Stepwise mutation of a minibinder against an alphaproteobacterial glyoxalase

The starting design is a helical minibinder of 65 residues, modelled with its first two helices against a glyoxalase from Alphaproteobacteria. All structures and binding effects described here are computed, not measured.

Target sequence: MKLTLHHVNLATDRVGEMAVFYRDVLGLEVPECDVPVLEKERGYSGDVAFVTDGRIQTHLARRDPQAGFRAGQIVNPVASGHIAYRTDDIATFRAHLEAQGIPYSDWGNRAVAGWHQIFFYDPDDNVIEVHQKADGAP

Starting binder sequence: MTRLKRTKYKILKLLAESGGAETIQLYKDVIIEKFGFTEEQVEALKEARRKGVEAALEAIRRILQ

Predicted structure:
Amino acid sequence: MKLTLHHVNLATDRVGEMAVFYRDVLGLEVPECDVPVLEKERGYSGDVAFVTDGRIQTHLARRDPQAGFRAGQIVNPVASGHIAYRTDDIATFRAHLEAQGIPYSDWGNRAVAGWHQIFFYDPDDNVIEVHQKADGAP
Amino acid sequence: MTRLKRTKYKILKLLAESGGAETIQLYKDVIIEKFGFTEEQVEALKEARRKGVEAALEAIRRILQ
């Protein structure tokens, strides 16, 4: 399995103001394609603004301290945000975490339609996402 | 693990700060299944939360000990 950096998630109470800041101050653009499709009925219903530098997305996500509980999972990816990597083989990566004894939360497609997302902590409690995108999903 | 307990505390703290005893009741099954609480411990957490956030945090610390 190969990991490529896909996005950074920043949790915020001010999604619209953040979107303007990242666009106007940092010069990031609204993505023209590959915009994730949010599932809003299976744990996380917050607004997300997407910006990009053409390679990496930034997800400006409404903070939701209860999202993990609604999804039935310990790790909450929108309490303090996270960094996300994409893989072409989530099953192998998940097995690798298990072999290393690293606890993770398997969110499946509960937040993003057509993705299989897992979340876990690094040694300093930063949230890491690894996901695989289904063919044809954005 | 000490890190796992610290993580569970952090997440349960978010719950107690963002909702009351009814919110804890709403997520009782997740708290039991994923955080390892017993039903008695969830009831104790709900009762502590009725007294306030700080009492709830103390209860969470005691339970995760």

On binder helix 1, R6 and K10 form salt bridges with target D125, while R3 rests on target P123 and T7 on target Y121. Binder I11, L12 and L15 gather around target F69, L14 lies against target P65 and A79, and S18 hydrogen bonds to target Q66. On helix 2, binder Y27 also bonds to Q66 and covers target F69 and R70. Binder V30, K34 and F35 share the patch formed by target F69, G72 and I74.

Step 1. If L14E/Y27D is introduced into the starting design, binding is predicted to weaken greatly. The variant cannot be placed reliably on the target. Both mutations put a carboxylate where a larger, uncharged surface met the target, which plausibly costs packing and makes burial unfavorable, but their effects cannot be separated.

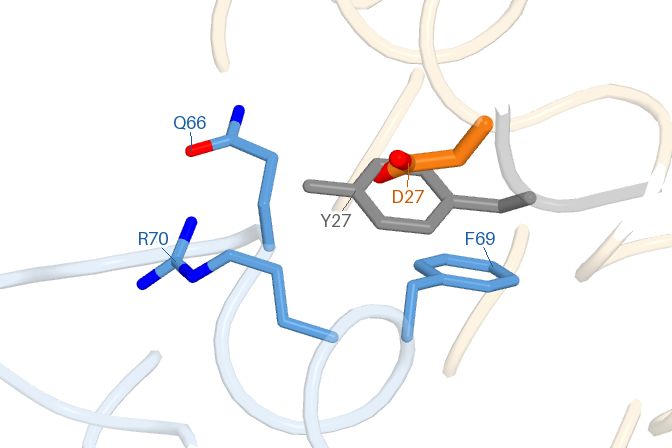
Binder Y27D beside target Q66, F69 and R70, with the old side chain in gray, the new one in orange and target residues in blue. The close-ups each come from a single predicted structure, whose polar contacts are dashed; some don't hold up in repeat predictions, and the text doesn't count them.

Step 2. It seems from the predictions that I11L/V30N, placed in the starting design, is unfavorable to binding. Both original residues touch target F69, and V30 also meets target G72. No dependable complex emerges, so reshaped packing at position 11 and added polarity at position 30 both remain possible causes.

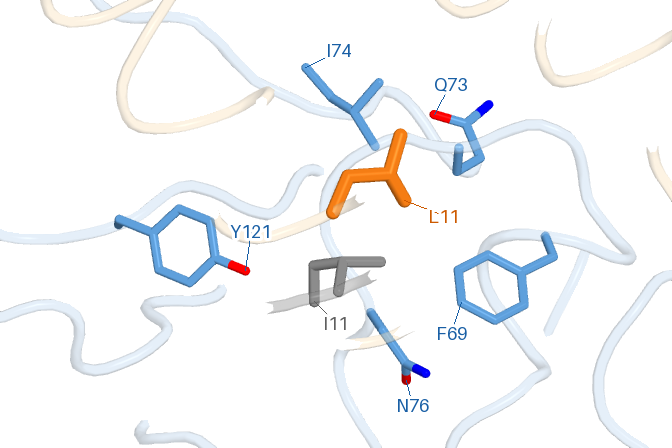
Binder I11L with target F69, Q73, I74, N76 and Y121.

Step 3. In our computations, I11V/F35Y is predicted to weaken binding relative to the starting design. The pair shortens one side chain on target F69 and adds a hydroxyl to a ring lying against target F69 and I74. That hydroxyl may suit a nonpolar patch poorly, although the variant's position is too uncertain to tell.

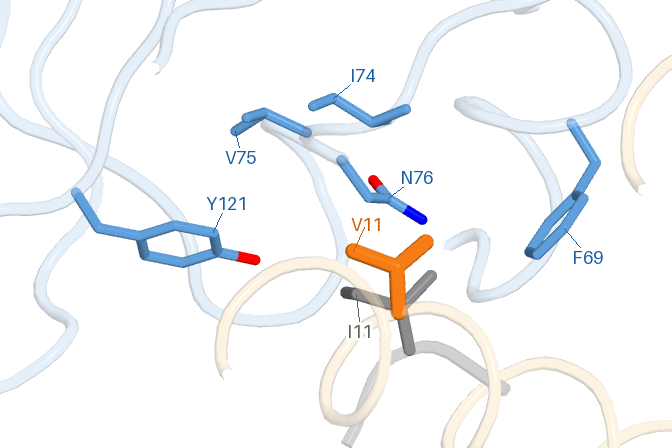
Binder I11V with target F69, I74, V75, N76 and Y121.

Step 4. In comparison to the starting design, the binder carrying G19Y/V30I shows a large loss of predicted affinity. Binder G19 sits in a loop grazing target Q66, and V30 lies against target F69 and G72. Added bulk or the loss of glycine's backbone freedom could be responsible, but there is no reliable bound model to check.

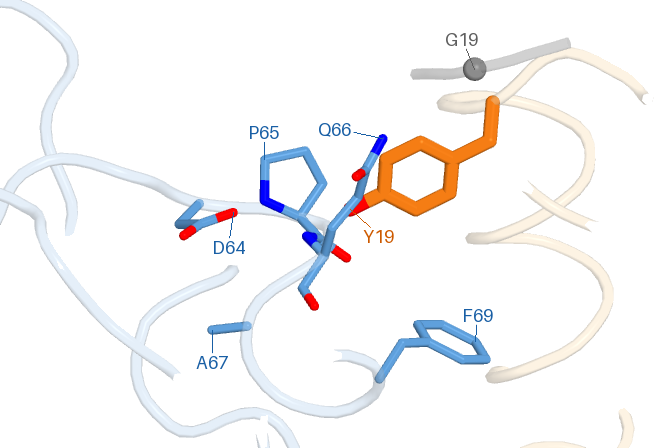
Binder G19Y, laid onto the earlier design's pose, near target P65, Q66 and F69.

Step 5. T7V likely makes the design a far tighter binder, according to the predictions, and this variant becomes the best design so far. Where threonine touches target Y121, valine reaches target I74 and P103 as well. Exchanging a hydroxyl for a methyl preserves the branched shape and probably suits these nonpolar neighbours better. Elsewhere, binder R3 gains hydrogen bonds to the backbone of target Q100 and G101, and binder I11 reaches target V75. Binder V30 and K34 lose their packing against target G72 and I74, respectively.

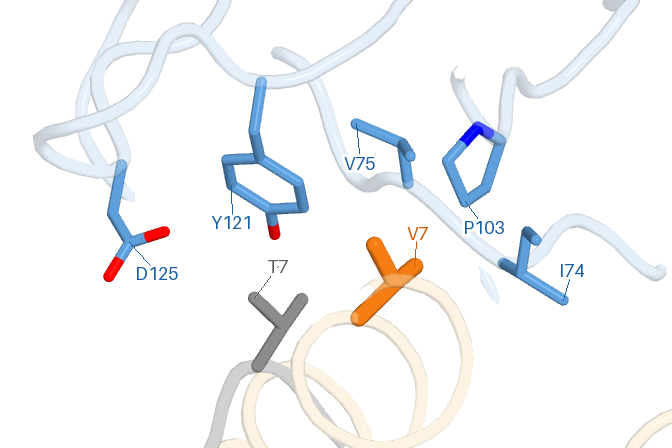
Binder T7V with target I74, V75, P103, Y121 and D125.

Step 6. The L14Y variant is predicted to associate with the target far less readily than the best design so far. Binder L14 rests on target A79, whereas the tyrosine variant finds no well-defined placement. This lone mutation suggests that a long ring with a polar tip fits the site poorly.

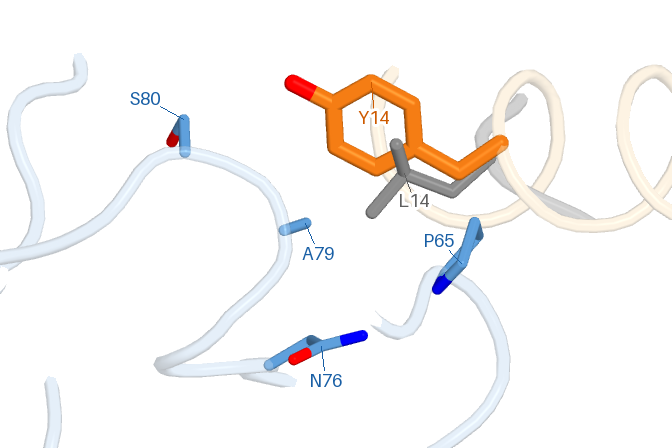
Binder L14Y with target P65, N76, A79 and S80.

Step 7. If R6K/V42F is introduced into the best design so far, binding is expected to weaken sharply. Binder R6 forms a salt bridge with target D125, while V42, on helix 3, has no lasting target contact. Lysine keeps the charge but lacks arginine's broad hydrogen-bonding head. That may matter, though the variant's binding mode is unresolved and neither mutation is tested alone.

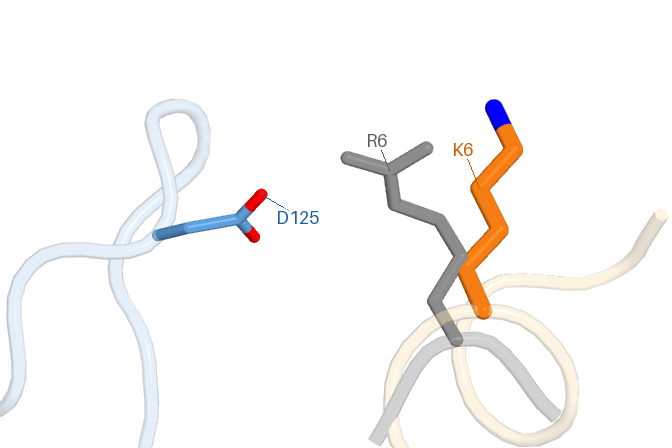
Binder R6K with target D125.

Step 8. It seems that G19N/F35M, placed in the best design so far, is highly unfavorable to predicted binding. The pair replaces the loop glycine near target Q66 and trades the ring on target F69 and I74 for a flexible chain. Either could disturb the fit, and no trustworthy complex is available to distinguish them.

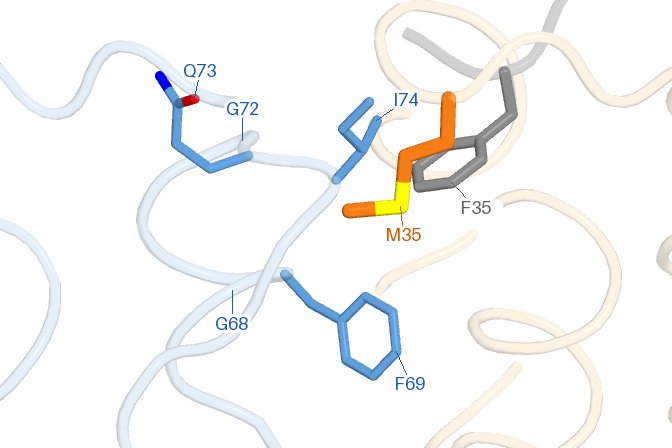
Binder F35M with target F69, G72, Q73 and I74.

Step 9. In our computations, I11A/V42F is predicted to strengthen binding, and both mutations join T7V in the best design so far. Binder I11 touches target G68, F69, I74 and V75, of which alanine keeps F69 and I74. Position 42 still makes no steady contact. Binder V30 regains target G72, while binder V7 loses target I74 and binder I31 eases off target F69. These contacts do not readily explain the gain. Alanine may let the helix settle differently, or phenylalanine may alter the binder's internal packing.

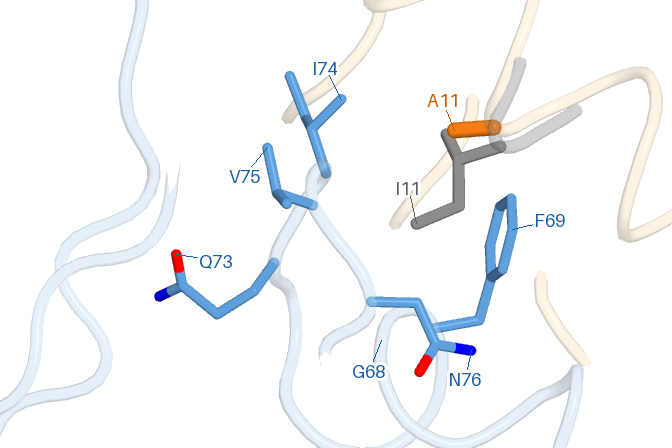
Binder I11A with target G68, F69, I74 and V75.

Step 10. In comparison to the best design so far, the binder carrying L4K/I31V shows a gain in predicted affinity, and both mutations are carried forward. Binder L4 lies against target P103, which lysine only brushes, and position 31 skims target F69 before and after. Binder R3 loses its hydrogen bond to the backbone of target Q100. The contacts again leave the improvement unexplained, and neither mutation can be credited individually.

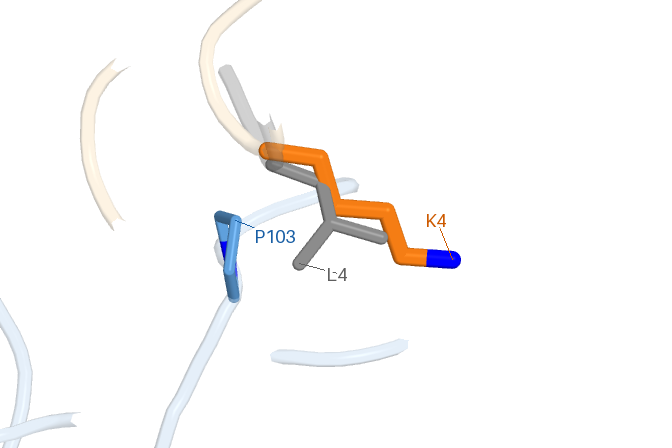
Binder L4K with target P103.

Step 11. R3N/Y27T likely makes a looser binder than the best design so far, as modelled. Binder R3 lies along target I102 and P103, but asparagine retains only P103. Threonine at position 27 keeps target F69 while giving up tyrosine's hydrogen bonds and packing with target Q66 and R70. The shorter side chains appear to lack the necessary reach, and new contacts elsewhere, such as binder T23 with target Q66, do not compensate.

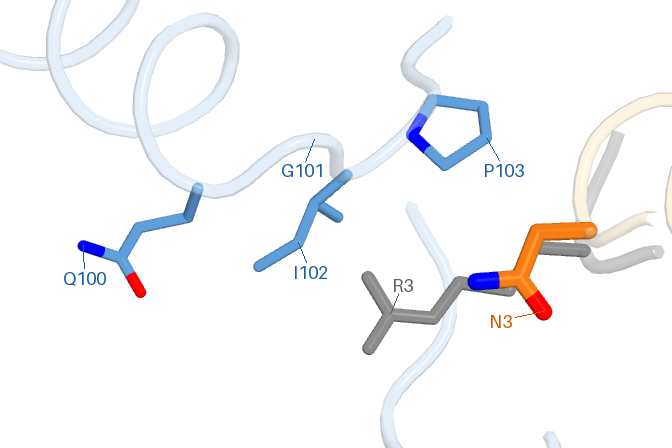
Binder R3N with target Q100, G101, I102 and P103.

Step 12. The R3W/F35M variant is predicted to associate far less readily than the best design so far. Tryptophan keeps target I102 but exchanges P103 for D122 and P123, while methionine still touches target F69 and I74. Despite new hydrogen bonds elsewhere, binder K10 loses its salt bridge to target D125, V7 leaves target P103, and L12 leaves target F69. Together these losses suggest that helix 1 is less well seated.

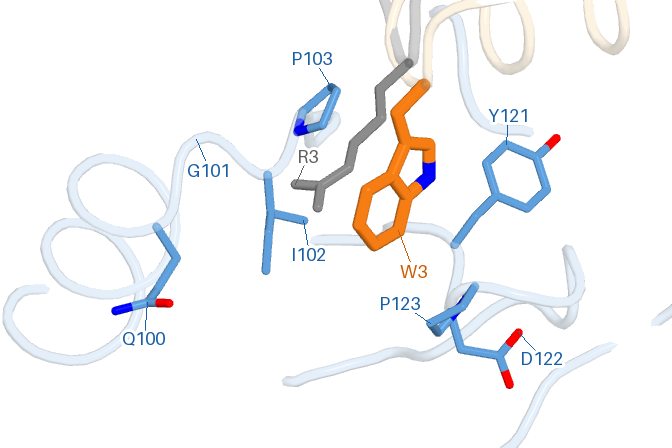
Binder R3W with target I102, P103, D122 and P123.

Step 13. If R6Y/Y27L is introduced into the best design so far, predicted binding weakens greatly. Tyrosine at position 6 touches and hydrogen bonds to target D125 but cannot replace arginine's charge. Leucine at position 27 holds target F69 and loses target Q66 and R70. The loss of polar interactions at both sites probably outweighs a new contact between binder K34 and target G72.

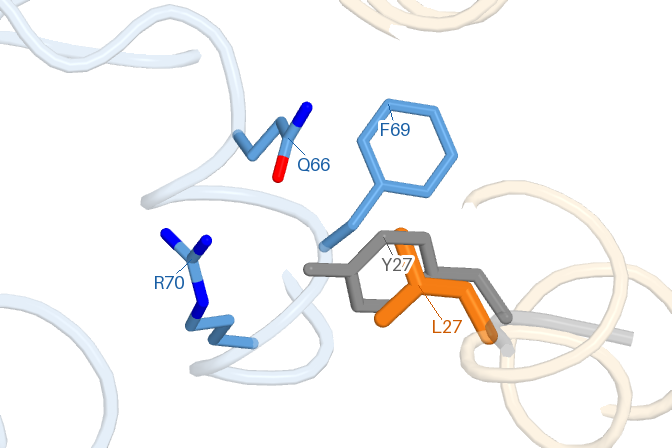
Binder Y27L with target Q66, F69 and R70.

Step 14. It seems from the modelling that K34P, placed in the best design so far, is strongly unfavorable to binding. Binder K34 only skirts target G72, Q73 and I74, yet the variant has no convincing bound arrangement. Proline lacks the backbone amide hydrogen used in a helix, so it may distort helix 2 and displace the neighbouring binder F35.

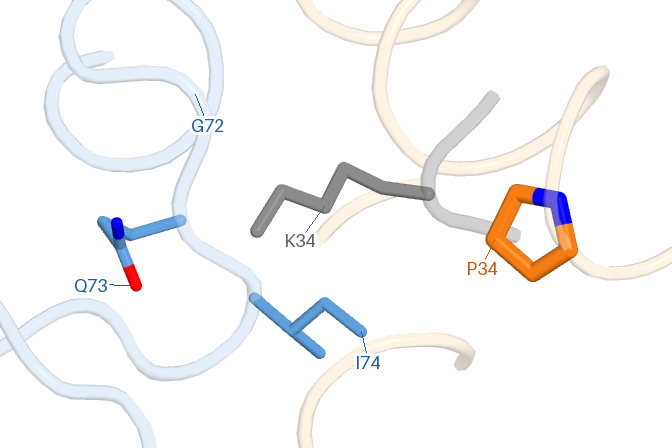
Binder K34P, laid onto the earlier design's pose, near target G72, Q73 and I74.

Step 15. In our computations, K10N/L14F is predicted to weaken binding severely against the best design so far. Asparagine stays on target Y121, but a neutral hydrogen bond replaces lysine's salt bridge to target D125. Phenylalanine touches target A79, as leucine does. The lost charge pair is a plausible cause, although step 6 suggests that a ring at position 14 could also contribute.

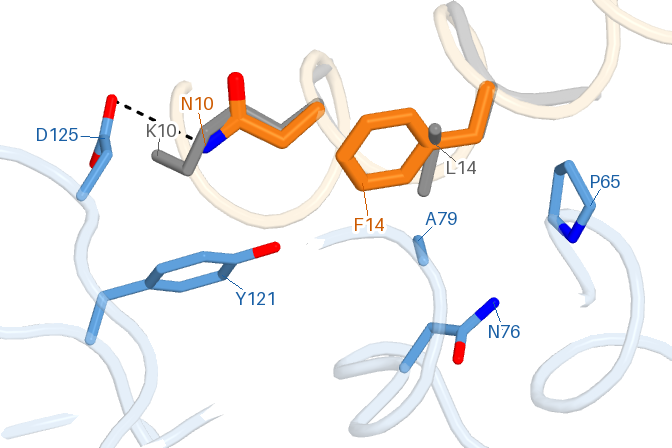
Binder K10N/L14F with target P65, N76, A79, Y121 and D125.

Step 16. In comparison to the best design so far, the binder carrying R6K/Q25E shows a large loss of computed affinity. Binder R6 pairs with target D125, Q25 has no persistent target contact, and the variant cannot be positioned with confidence. R6K also features in step 7, which points toward a preference for arginine, although a second mutation accompanies it each time.

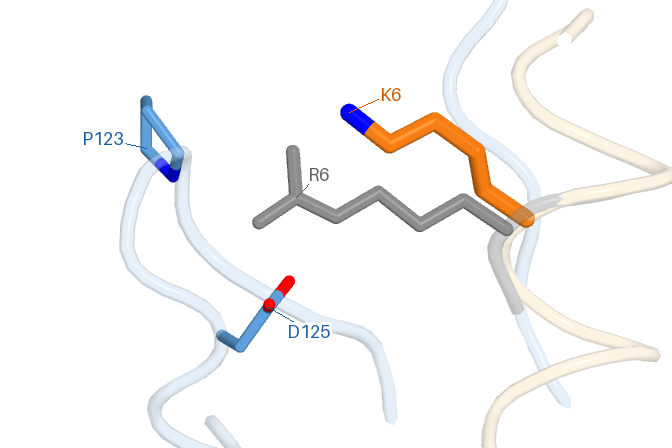
Binder R6K with target P123 and D125.

Step 17. Y27W/F35Y likely makes a much looser binder than the best design so far, by prediction. Tryptophan still touches target F69 and R70 and bonds to target Q66, but loses the hydrogen bond to R70 and the packing on Q66. Tyrosine at position 35 keeps target F69 and I74. Binder R3 and V7 gain contacts, whereas A11 leaves target F69, V30 leaves target G72, and S18 loses its bond to target Q66. The larger side chains may unsettle their neighbours.

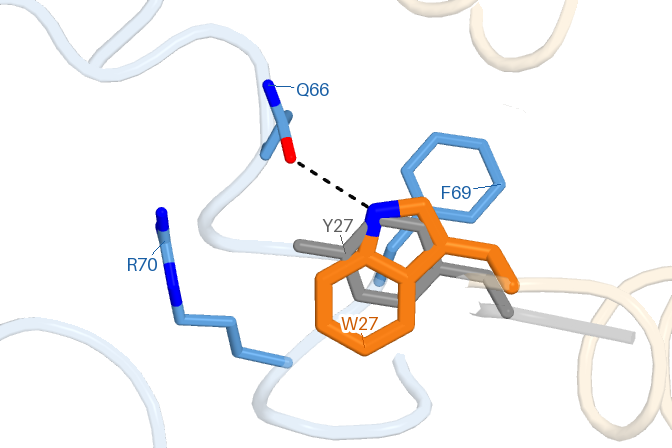
Binder Y27W with target Q66, F69 and R70.

Step 18. The Y27L/V31Q variant is predicted to associate much less readily than the best design so far. The binder adopts a different pose, in which neither new residue steadily touches the target. Removing tyrosine's hold on target Q66, F69 and R70 while adding a polar side chain near F69 may undermine the original arrangement.

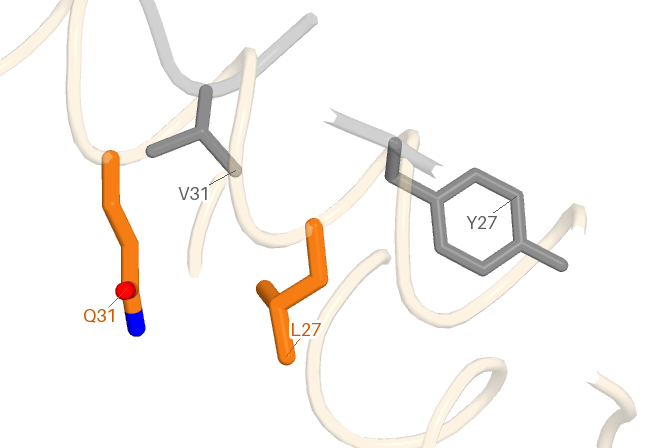
Binder Y27L/V31Q, with the old binder laid onto the new pose and no target residue near enough to draw.

The best design overall comes from step 10 and carries L4K/T7V/A11 in helix 1 together with I31V/V42F, the alanine arising from I11A. It is predicted to bind far better than the starting design, and its interface is modelled with confidence.

Final binder sequence: MTRKKRVKYKALKLLAESGGAETIQLYKDVVIEKFGFTEEQFEALKEARRKGVEAALEAIRRILQ

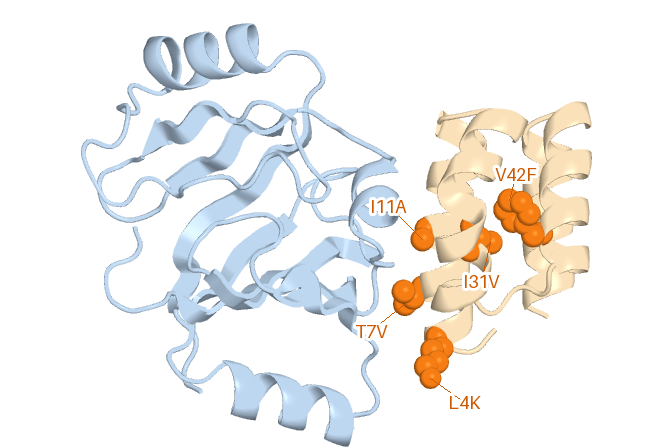
The whole final complex, with the target in pale blue, the binder in pale orange and side chains that differ from the start as orange spheres.

The predictions favor a binder that combines nonpolar coverage of this target with well-placed polar anchors. The clearest preference is for valine over threonine at binder position 7, against target P103 and Y121. Target F69 is covered by binder A11, L12, L15 and F35, with A11 and F35 also meeting target I74. Leucine is favored at binder position 14, over target A79, while binder R3 lies along target I102 and P103 and binder V30 meets target G72. For the anchors, the predictions favor positive charges, binder R6 and K10, facing target D125. They also favor tyrosine at binder position 27, whose ring covers target F69 while it hydrogen bonds to target Q66 and R70, with binder S18 also bonding to Q66. Binder K4, A11, V31 and F42 are supported only as members of pairs.

The predictions argue most directly against tyrosine at binder position 14 and proline at position 34. With less certainty, because the mutations come in pairs, they also disfavor neutralizing the partners of target D125 or replacing binder R3, G19, Y27, V30 or F35. Even conservative exchanges such as R6K and F35Y appear only in variants predicted to bind more weakly.